Engineer: The target is the lasso peptide biosynthesis B2 protein from Isoptericola, or possibly one domain of it.

Target sequence: MSGADVARRAARRLGRVPVALGAAGRVLAAEALLRTTRLPTMARLMGTPLASRDDAASAVAGPLDLSDAEARRMRAVGRVLRLSPFGSTCLRRALCAGHALRRRGPRLVVGVAKRDGVVSAHAWLVVDGVNLDPDGSVEFLPLSLGEGSVTA

Starting minibinder: MEDPIEQVKSALKTLSDEDLLVYLKELAEYLSDRDNRANFREAFRKVFVSRYPDSADQADAFFQIFDDLITMAAKNIAQKEYLLEFLELLFPD

Predicted structure:
Amino acid sequence: MSGADVARRAARRLGRVPVALGAAGRVLAAEALLRTTRLPTMARLMGTPLASRDDAASAVAGPLDLSDAEARRMRAVGRVLRLSPFGSTCLRRALCAGHALRRRGPRLVVGVAKRDGVVSAHAWLVVDGVNLDPDGSVEFLPLSLGEGSVTA
Amino acid sequence: MEDPIEQVKSALKTLSDEDLLVYLKELAEYLSDRDNRANFREAFRKVFVSRYPDSADQADAFFQIFDDLITMAAKNIAQKEYLLEFLELLFPD
């Protein structure tokens, strides 16, 4: 193995460490906020403020073109949450993913469903009018919880 | 507190917008206190779990939604329609 090969391997591993630490930091920040703040505040602090119902309802399934860096952050969030002792709930996933994409202006949607005496809540992201969880959100009524998007 | 859901539903249905705004602002202020919020949450959870025993693990999420909708309507009374829609969906007469 040449010295150039060793240096290239080390550089790749060093690049993965910051991304994994960033994902762990997002998971811990989300958990701390979940225990200490209300949803509108935690969504804003994570950089993914709540969406209005209109923004959520108008969002469509479609491709969202992620940069390589964005895709790496999203993958790392998923891995860290699967290993997390706090669990990988839809809200935790949406908050952490929203923070990882915060420069894209994501909006967090919360919705509810009622069927056959069972109720559930779900959370997902909208970015640039694209619903990032179209299959998982289809049965849910989006709530109008967004401060800046609620008709004032 | 007996039934926070019925109290809020009744206020939504019987009060004028002016009186309702006063009620919701006072309720939001009441819920800003940690102990009051905990008592209100427990009262909500009892009614929620009684109505939806198979969804008991969702009670905290639904209370958070309920609390957020109250706060939003207290800031802008036009938002009362979303609070009412939520309560009628989950707790119809």

Analyst: All the structures and effects described here are what a structure prediction model expects, and real binding may differ.

Engineer: The first step is R37W+D68W, in the binder's third and fourth helices. What happens?

Analyst: The pair is predicted to leave binding about the same, so the starting design remains the reference. The binder's Arg37 lies near the target's Arg38, and tryptophan removes that pairing of positive charges while making little contact itself. At binder position 68, aspartate rests against the target's Pro40, whereas tryptophan spreads over Leu39, Pro40, Leu50 and the stretch from Leu143 to Leu145.

The binder's Gln64 also gains hydrogen bonds to the target backbone, but its Ile65 and Leu69 lose their hold on the target's Leu143 and Leu145. The large ring may mostly be replacing packing that its neighbours already supply.

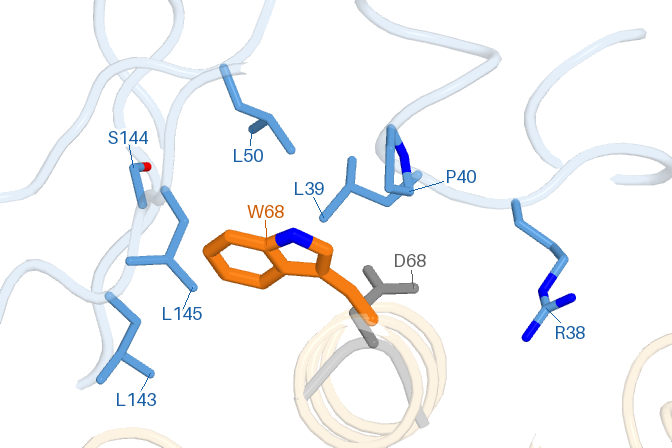
D68W, with the old side chain in gray, the new one in orange, and target residues Arg38, Leu39, Pro40, Leu50 and Leu143 to Leu145 in blue. Only one of the repeated predictions is pictured each time, with dashes for its possible hydrogen bonds; the text goes by what most predictions agree on, which may be fewer bonds.

Engineer: What about D54E, in the loop after the binder's third helix?

Analyst: The predicted effect is neutral, and the substitution is not kept. Aspartate only grazes the target's Val118, and so does glutamate. The charge is unchanged, and the extra length finds no new partner.

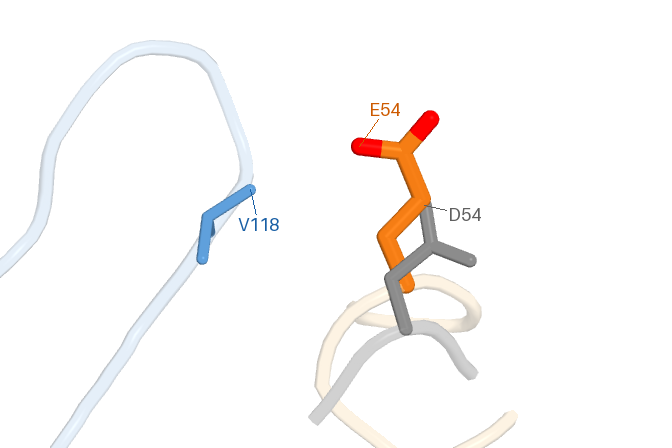
D54E beside the target's Val118.

Engineer: And Y82F, in the binder's fifth helix?

Analyst: This variant is less likely to bind, by the model, so tyrosine stays. Both rings lie against the target's Arg53 and Ser144, and the contacts don't explain the difference. The hydroxyl may suit these polar surroundings, but that is an inference.

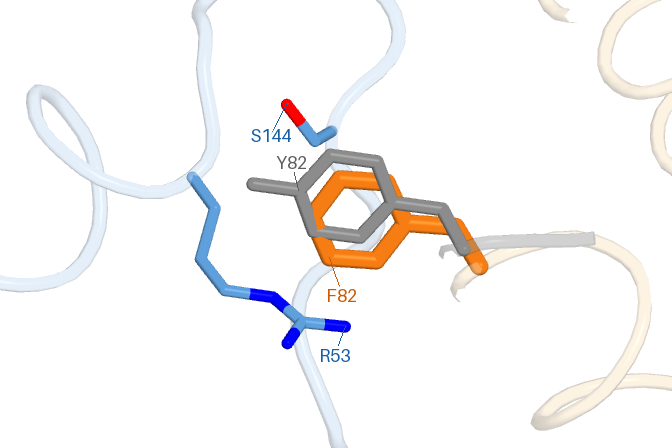
Y82F with the target's Arg53 and Ser144.

Engineer: What does A61F+T71D do, with both substitutions in the binder's fourth helix?

Analyst: It is predicted to improve binding greatly, and it becomes the reference. The binder's Ala61 hardly reaches the target's Ala121, while phenylalanine settles against Leu91, Val110, Ala121 and His122. At binder position 71, threonine's hydrogen bond to the target's Arg38 is lost, and aspartate makes only marginal contact despite its opposite charge. Elsewhere, the binder's Gln58 now packs against the target's Ala121, and its Leu89 loses a backbone hydrogen bond to the target's Lys114.

Burying an aromatic ring in a largely nonpolar patch is a plausible source of the gain. The substitutions arrive together, though, so neither can be credited alone.

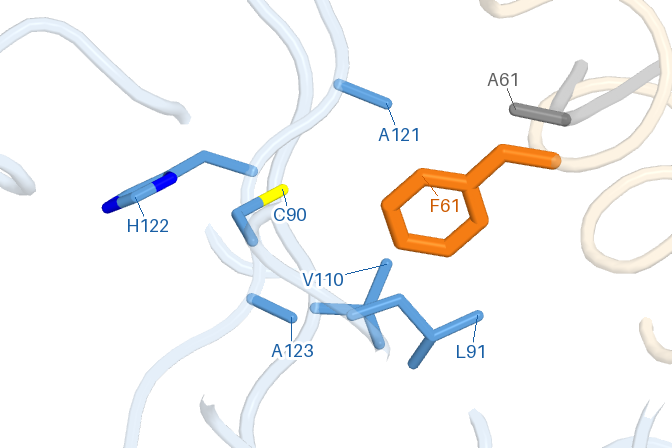
A61F among the target's Cys90, Leu91, Val110, Ala121, His122 and Ala123.

Engineer: How does Q58Y+L90W compare with that reference?

Analyst: The pair is predicted to destabilize the complex severely and is dropped. In the reference, Gln58, in the loop before the binder's fourth helix, hydrogen-bonds to the backbone of the target's Ala121. Leu90, in the binder's fifth helix, sits against the target's Val112 and Val119. The variant cannot be placed reliably on the target, so its contacts are unknown. Either bulky ring could crowd the interface, and tyrosine also gives up the glutamine's amide.

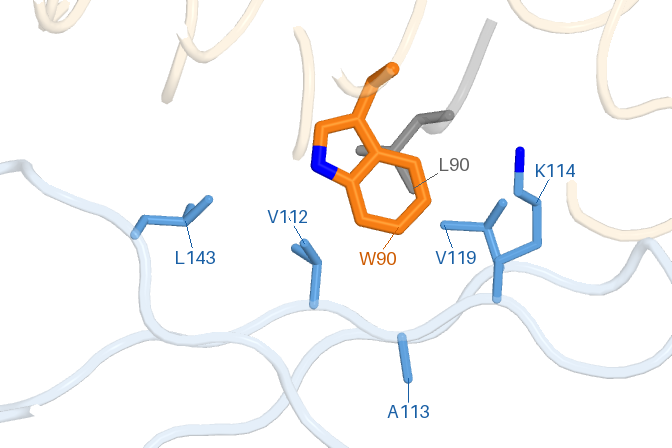
L90W near the target's Val112, Ala113, Lys114, Val119 and Leu143.

Engineer: What is the outcome of Y52F+M72W?

Analyst: The predicted effect is negative, and the reference stands. The binder's Tyr52, in the loop after its third helix, hydrogen-bonds to the target's Lys114 and packs against Lys114, Gly117 and Val119. Phenylalanine, lacking the hydroxyl, keeps only the Val119 contact. In the binder's fourth helix, Trp72 retains methionine's contacts with the target's Ser144 and Leu145 and extends to Gly146. The lost hydrogen bond is a reasonable suspect, though the tryptophan could carry a cost too.

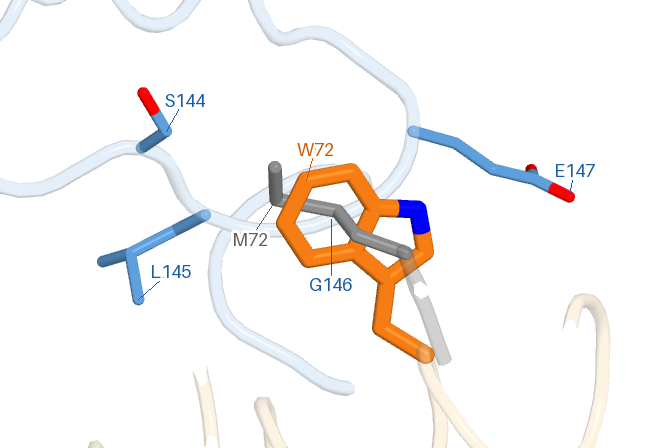
M72W alongside the target's Ser144, Leu145, Gly146 and Glu147.

Engineer: How does the binder fare with R37S+Q58L?

Analyst: It is far less likely to bind, by the model, and neither substitution is kept. Serine at binder position 37 removes the positive charge near the target's Arg38 but makes no lasting contact. Leucine at binder position 58 cannot hydrogen-bond through its side chain, and it only brushes the target's Val119 and Ala121.

The binder's Tyr52 also loses its bond to the target's Lys114, and its Phe61 loses contact with the target's Leu91. That suggests a wider loosening, which relieving the charge repulsion does not offset.

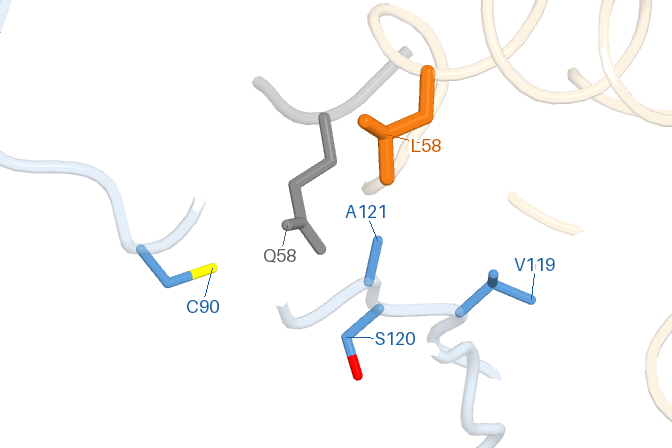
Q58L with the target's Cys90, Val119, Ser120 and Ala121.

Engineer: And R37D+S55M?

Analyst: This is predicted to impair binding sharply, so it is set aside. Aspartate at binder position 37 could in principle attract the target's Arg38, but the model finds no dependable arrangement of the complex in which to check that. In the reference, the binder's loop residue Ser55 lies against the target's Val119 and hydrogen-bonds to its backbone. Methionine is longer and has no hydroxyl, so it may fit poorly so close to the strand. The two effects can't be separated.

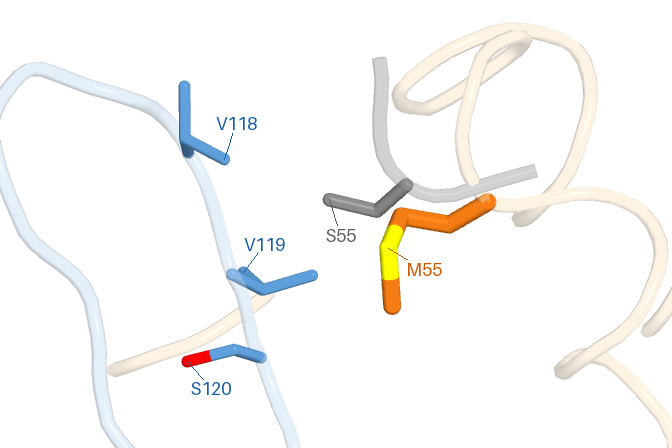
S55M next to the target's Val118, Val119 and Ser120.

Engineer: What does Q58V do by itself?

Analyst: The predicted effect is strongly negative, and the binder keeps Gln58. With valine, the binder's position on the target becomes uncertain. This single substitution shows that the design is sensitive at position 58. A short, branched, nonpolar side chain cannot reproduce glutamine's hydrogen bond to the backbone of the target's Ala121, which probably matters for the earlier leucine and tyrosine variants too.

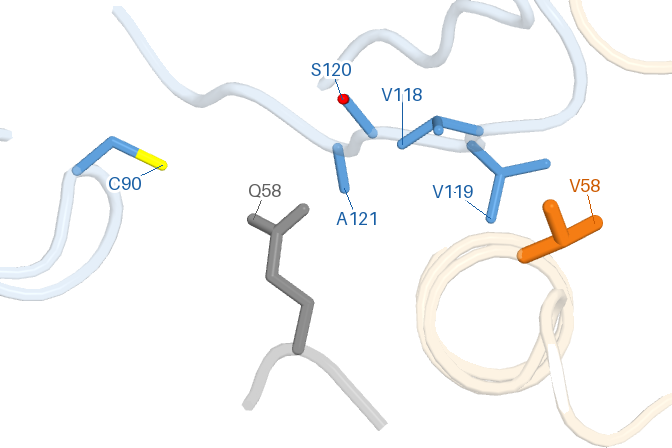
Q58V, with the variant laid onto the earlier design's pose, near the target's Cys90 and Val118 to Ala121.

Engineer: What comes of R51Q+S55I?

Analyst: A large destabilization of the complex is predicted, and the reference is unchanged. Glutamine would remove the repulsion between Arg51, in the binder's third helix, and the target's Lys114. Isoleucine would remove the hydroxyl with which the binder's Ser55 bonds to the backbone of the target's Val119. No trustworthy binding pose emerges. Both variants with a larger, nonpolar residue at position 55 fare badly, which hints at a need for serine, although each carries another substitution.

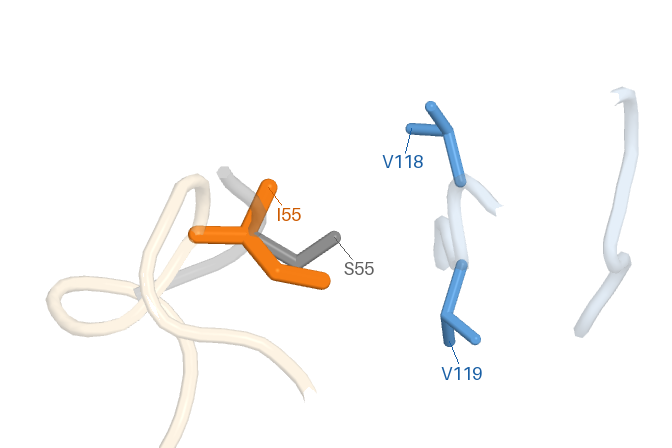
S55I beside the target's Val118 and Val119.

Engineer: How about R37Q+Y52V?

Analyst: By the model, that variant is much less likely to bind, and it is discarded. Its placement is too uncertain to read contacts from. Glutamine takes away the binder's charge near the target's Arg38. Valine at binder position 52 takes away both the hydroxyl that bonds to the target's Lys114 and the ring that covers Gly117 and Val119. That seems the likelier cause, but it isn't isolated.

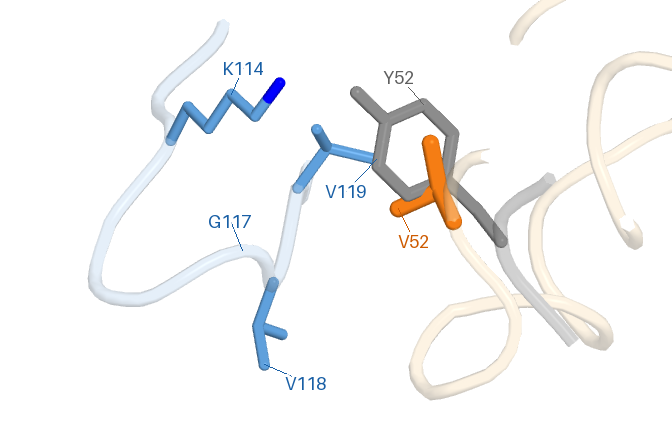
Y52V with the target's Lys114, Gly117, Val118 and Val119.

Engineer: What is predicted for Y52F+L69E?

Analyst: Binding is predicted to be heavily impaired, so both are left behind. The binder's Phe52 again keeps the target's Val119 and loses Lys114 and Gly117. In the binder's fourth helix, Glu69 still touches the target's Leu145, as leucine does, but puts a charge against a nonpolar side chain. A new backbone hydrogen bond from the binder's Leu90 to the target's Lys114 does not compensate. The drop is larger than with Y52F+M72W, suggesting that glutamate here is tolerated less well than tryptophan at position 72.

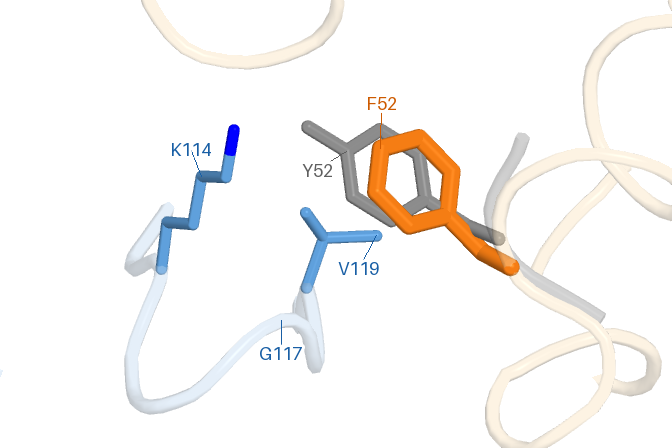
Y52F with the target's Lys114, Gly117 and Val119.

Engineer: And D71Q, in the binder's fourth helix?

Analyst: It is predicted to stabilize the complex, and the reference now carries Phe61 and Gln71. Where aspartate scarcely meets the target's Arg38, glutamine packs against it. The binder's Gln64 also gains a hydrogen bond to the backbone of the target's Leu39. Reach may count for more than charge here, particularly as the binder's Asp67 already offers Arg38 a salt bridge.

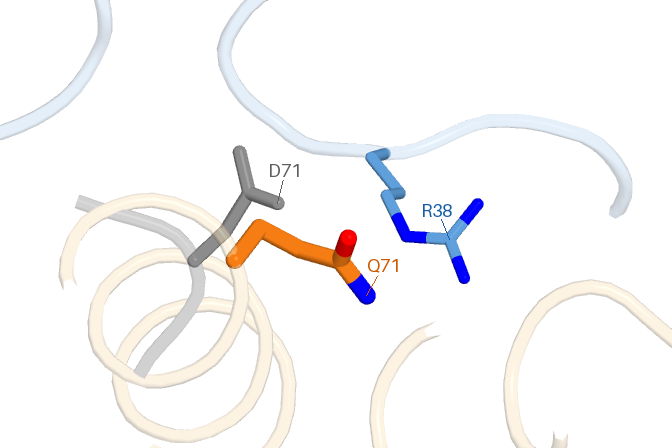
D71Q beside the target's Arg38.

Engineer: What does L31F+Q58D do to this reference?

Analyst: The predicted effect is large and negative, and the pair is not adopted. Position 31, in the binder's second helix, bonds to the target's Arg38 through its backbone, and phenylalanine preserves that. The binder's Asp58 loses the bond to the target's Ala121 and only skims Val119 to Ala121. The binder's Phe61 also loses contact with the target's His122, and its Gln64 no longer bonds to the target's Leu39.

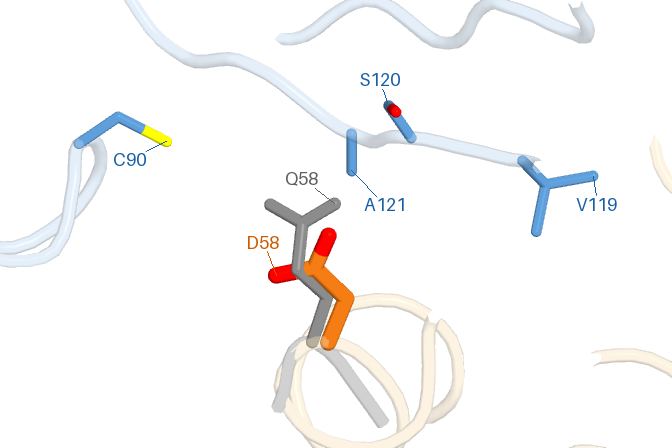
Q58D with the target's Cys90, Val119, Ser120 and Ala121.

Engineer: What about F62E, in the binder's fourth helix?

Analyst: It is predicted to destabilize the complex drastically, so phenylalanine stays. The binder's Phe62 covers the target's Val112, Val119, Ser120 and Ala121, a mostly nonpolar strand surface. With glutamate, the model settles on no clear pose. Losing the ring and placing a charge where it would be shielded from water are both likely costs.

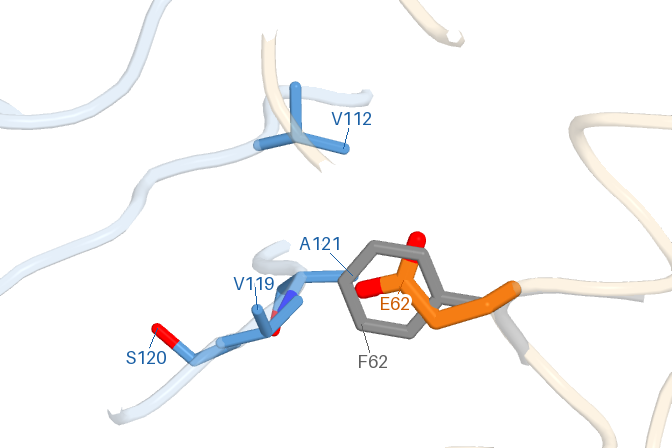
F62E against the target's Val112, Val119, Ser120 and Ala121.

Engineer: And S32A, in the binder's second helix?

Analyst: The design is about as likely to bind as before, by the model, and the reference keeps serine. Either residue makes only glancing contact with the target's Arg38, so the hydroxyl appears to contribute little.

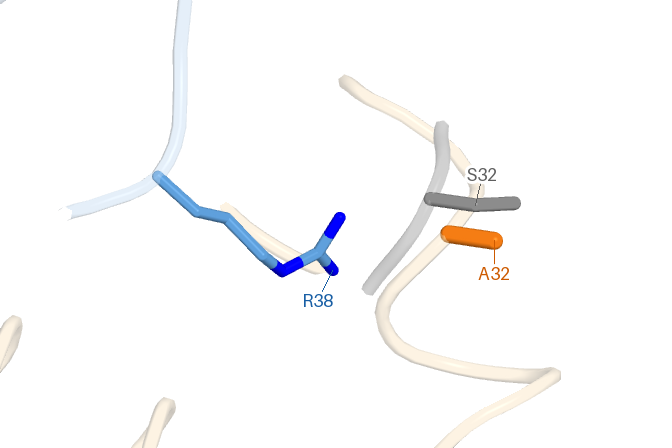
S32A near the target's Arg38.

Engineer: What happens with Q58D alone?

Analyst: It is predicted to impair binding greatly and is not kept. The binder's Asp58 hardly reaches the target's Ser120 and Ala121, and the backbone hydrogen bond is gone. This substitution is therefore enough for a large loss without L31F. Being polar doesn't suffice, perhaps because aspartate is shorter than glutamine and its charged side chain cannot donate a hydrogen bond.

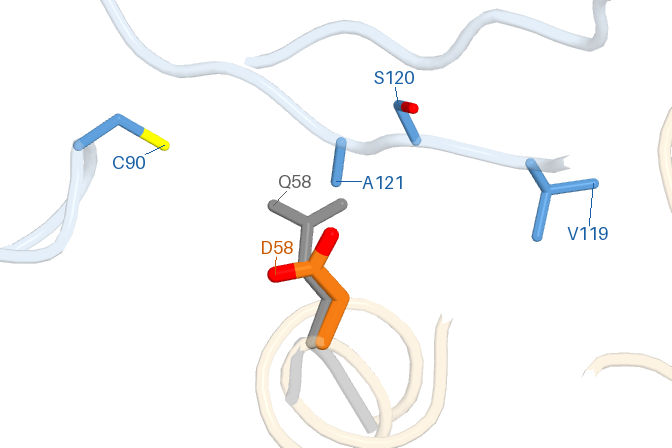
Q58D alone, with the target's Cys90, Val119, Ser120 and Ala121.

Engineer: And Q58P?

Analyst: The variant is far less likely to bind, by the model, so the reference holds. Proline gives up the bond to the target's Ala121 and just grazes Val119. The binder's Phe61 and Gln64 again lose their contacts with the target's His122 and Leu39, respectively. Proline may also constrain the loop, but the missing amide is what all the replacements at position 58 share.

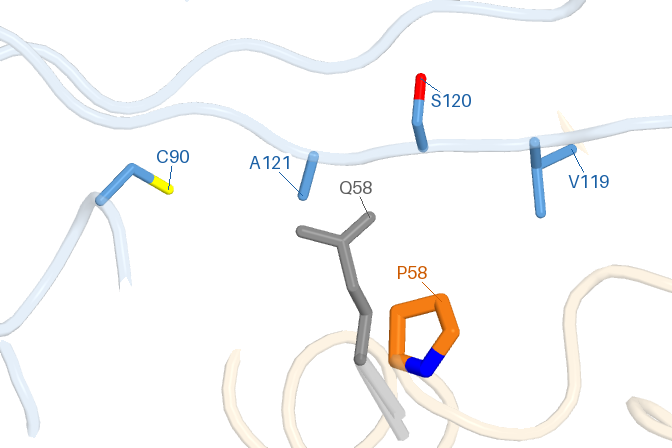
Q58P with the target's Cys90, Val119, Ser120 and Ala121.

Engineer: Which design is best overall?

Analyst: The one that differs from the start by A61F+T71Q. It is much more likely to bind, by the model, and its interface is predicted with confidence.

Final sequence: MEDPIEQVKSALKTLSDEDLLVYLKELAEYLSDRDNRANFREAFRKVFVSRYPDSADQADFFFQIFDDLIQMAAKNIAQKEYLLEFLELLFPD

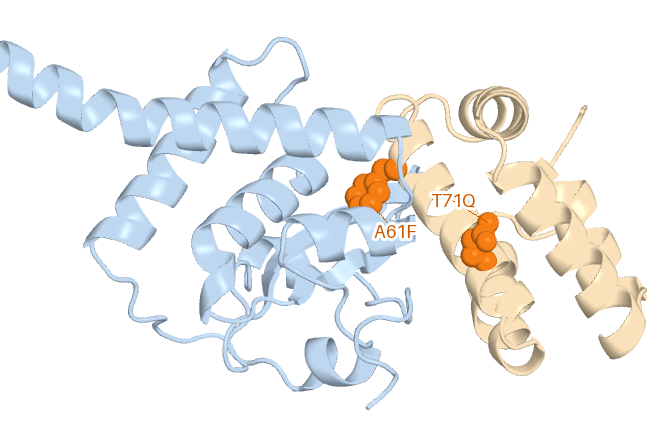
The whole final complex, with the target in pale blue, the binder in pale orange and the side chains that differ from the start as orange spheres.

Engineer: So what does this target want from a binder?

Analyst: The predictions favor aromatic rings at binder positions 61 and 62, covering the target's Leu91, Val110, Val112 and the strand from Val119 to Ala123. Beside them, they favor precise hydrogen bonding, most clearly from the binder's Gln58 to the backbone of the target's Ala121. Its Ser55 and Tyr52, which bond to the target's Val119 and Lys114, also look worth keeping, though that evidence comes from paired substitutions.

Around the target's Arg38, the best design has a salt bridge from binder Asp67, and glutamine is preferred to aspartate at position 71. The binder's Ile65, Leu69 and Met72 supply nonpolar packing along the target's Leu143 to Leu145. Tyrosine is preferred to phenylalanine at binder position 82, near the salt bridge between its Glu85 and the target's Arg53.

The predictions argue against replacing the binder's Gln58, putting charge on the nonpolar patches, or trading its hydrogen-bonding loop residues for greasy ones. Extra bulk and the removal of like charges bring no dependable gain in the combinations tried, and conservative changes at the fringe, at binder positions 32 and 54, make little difference.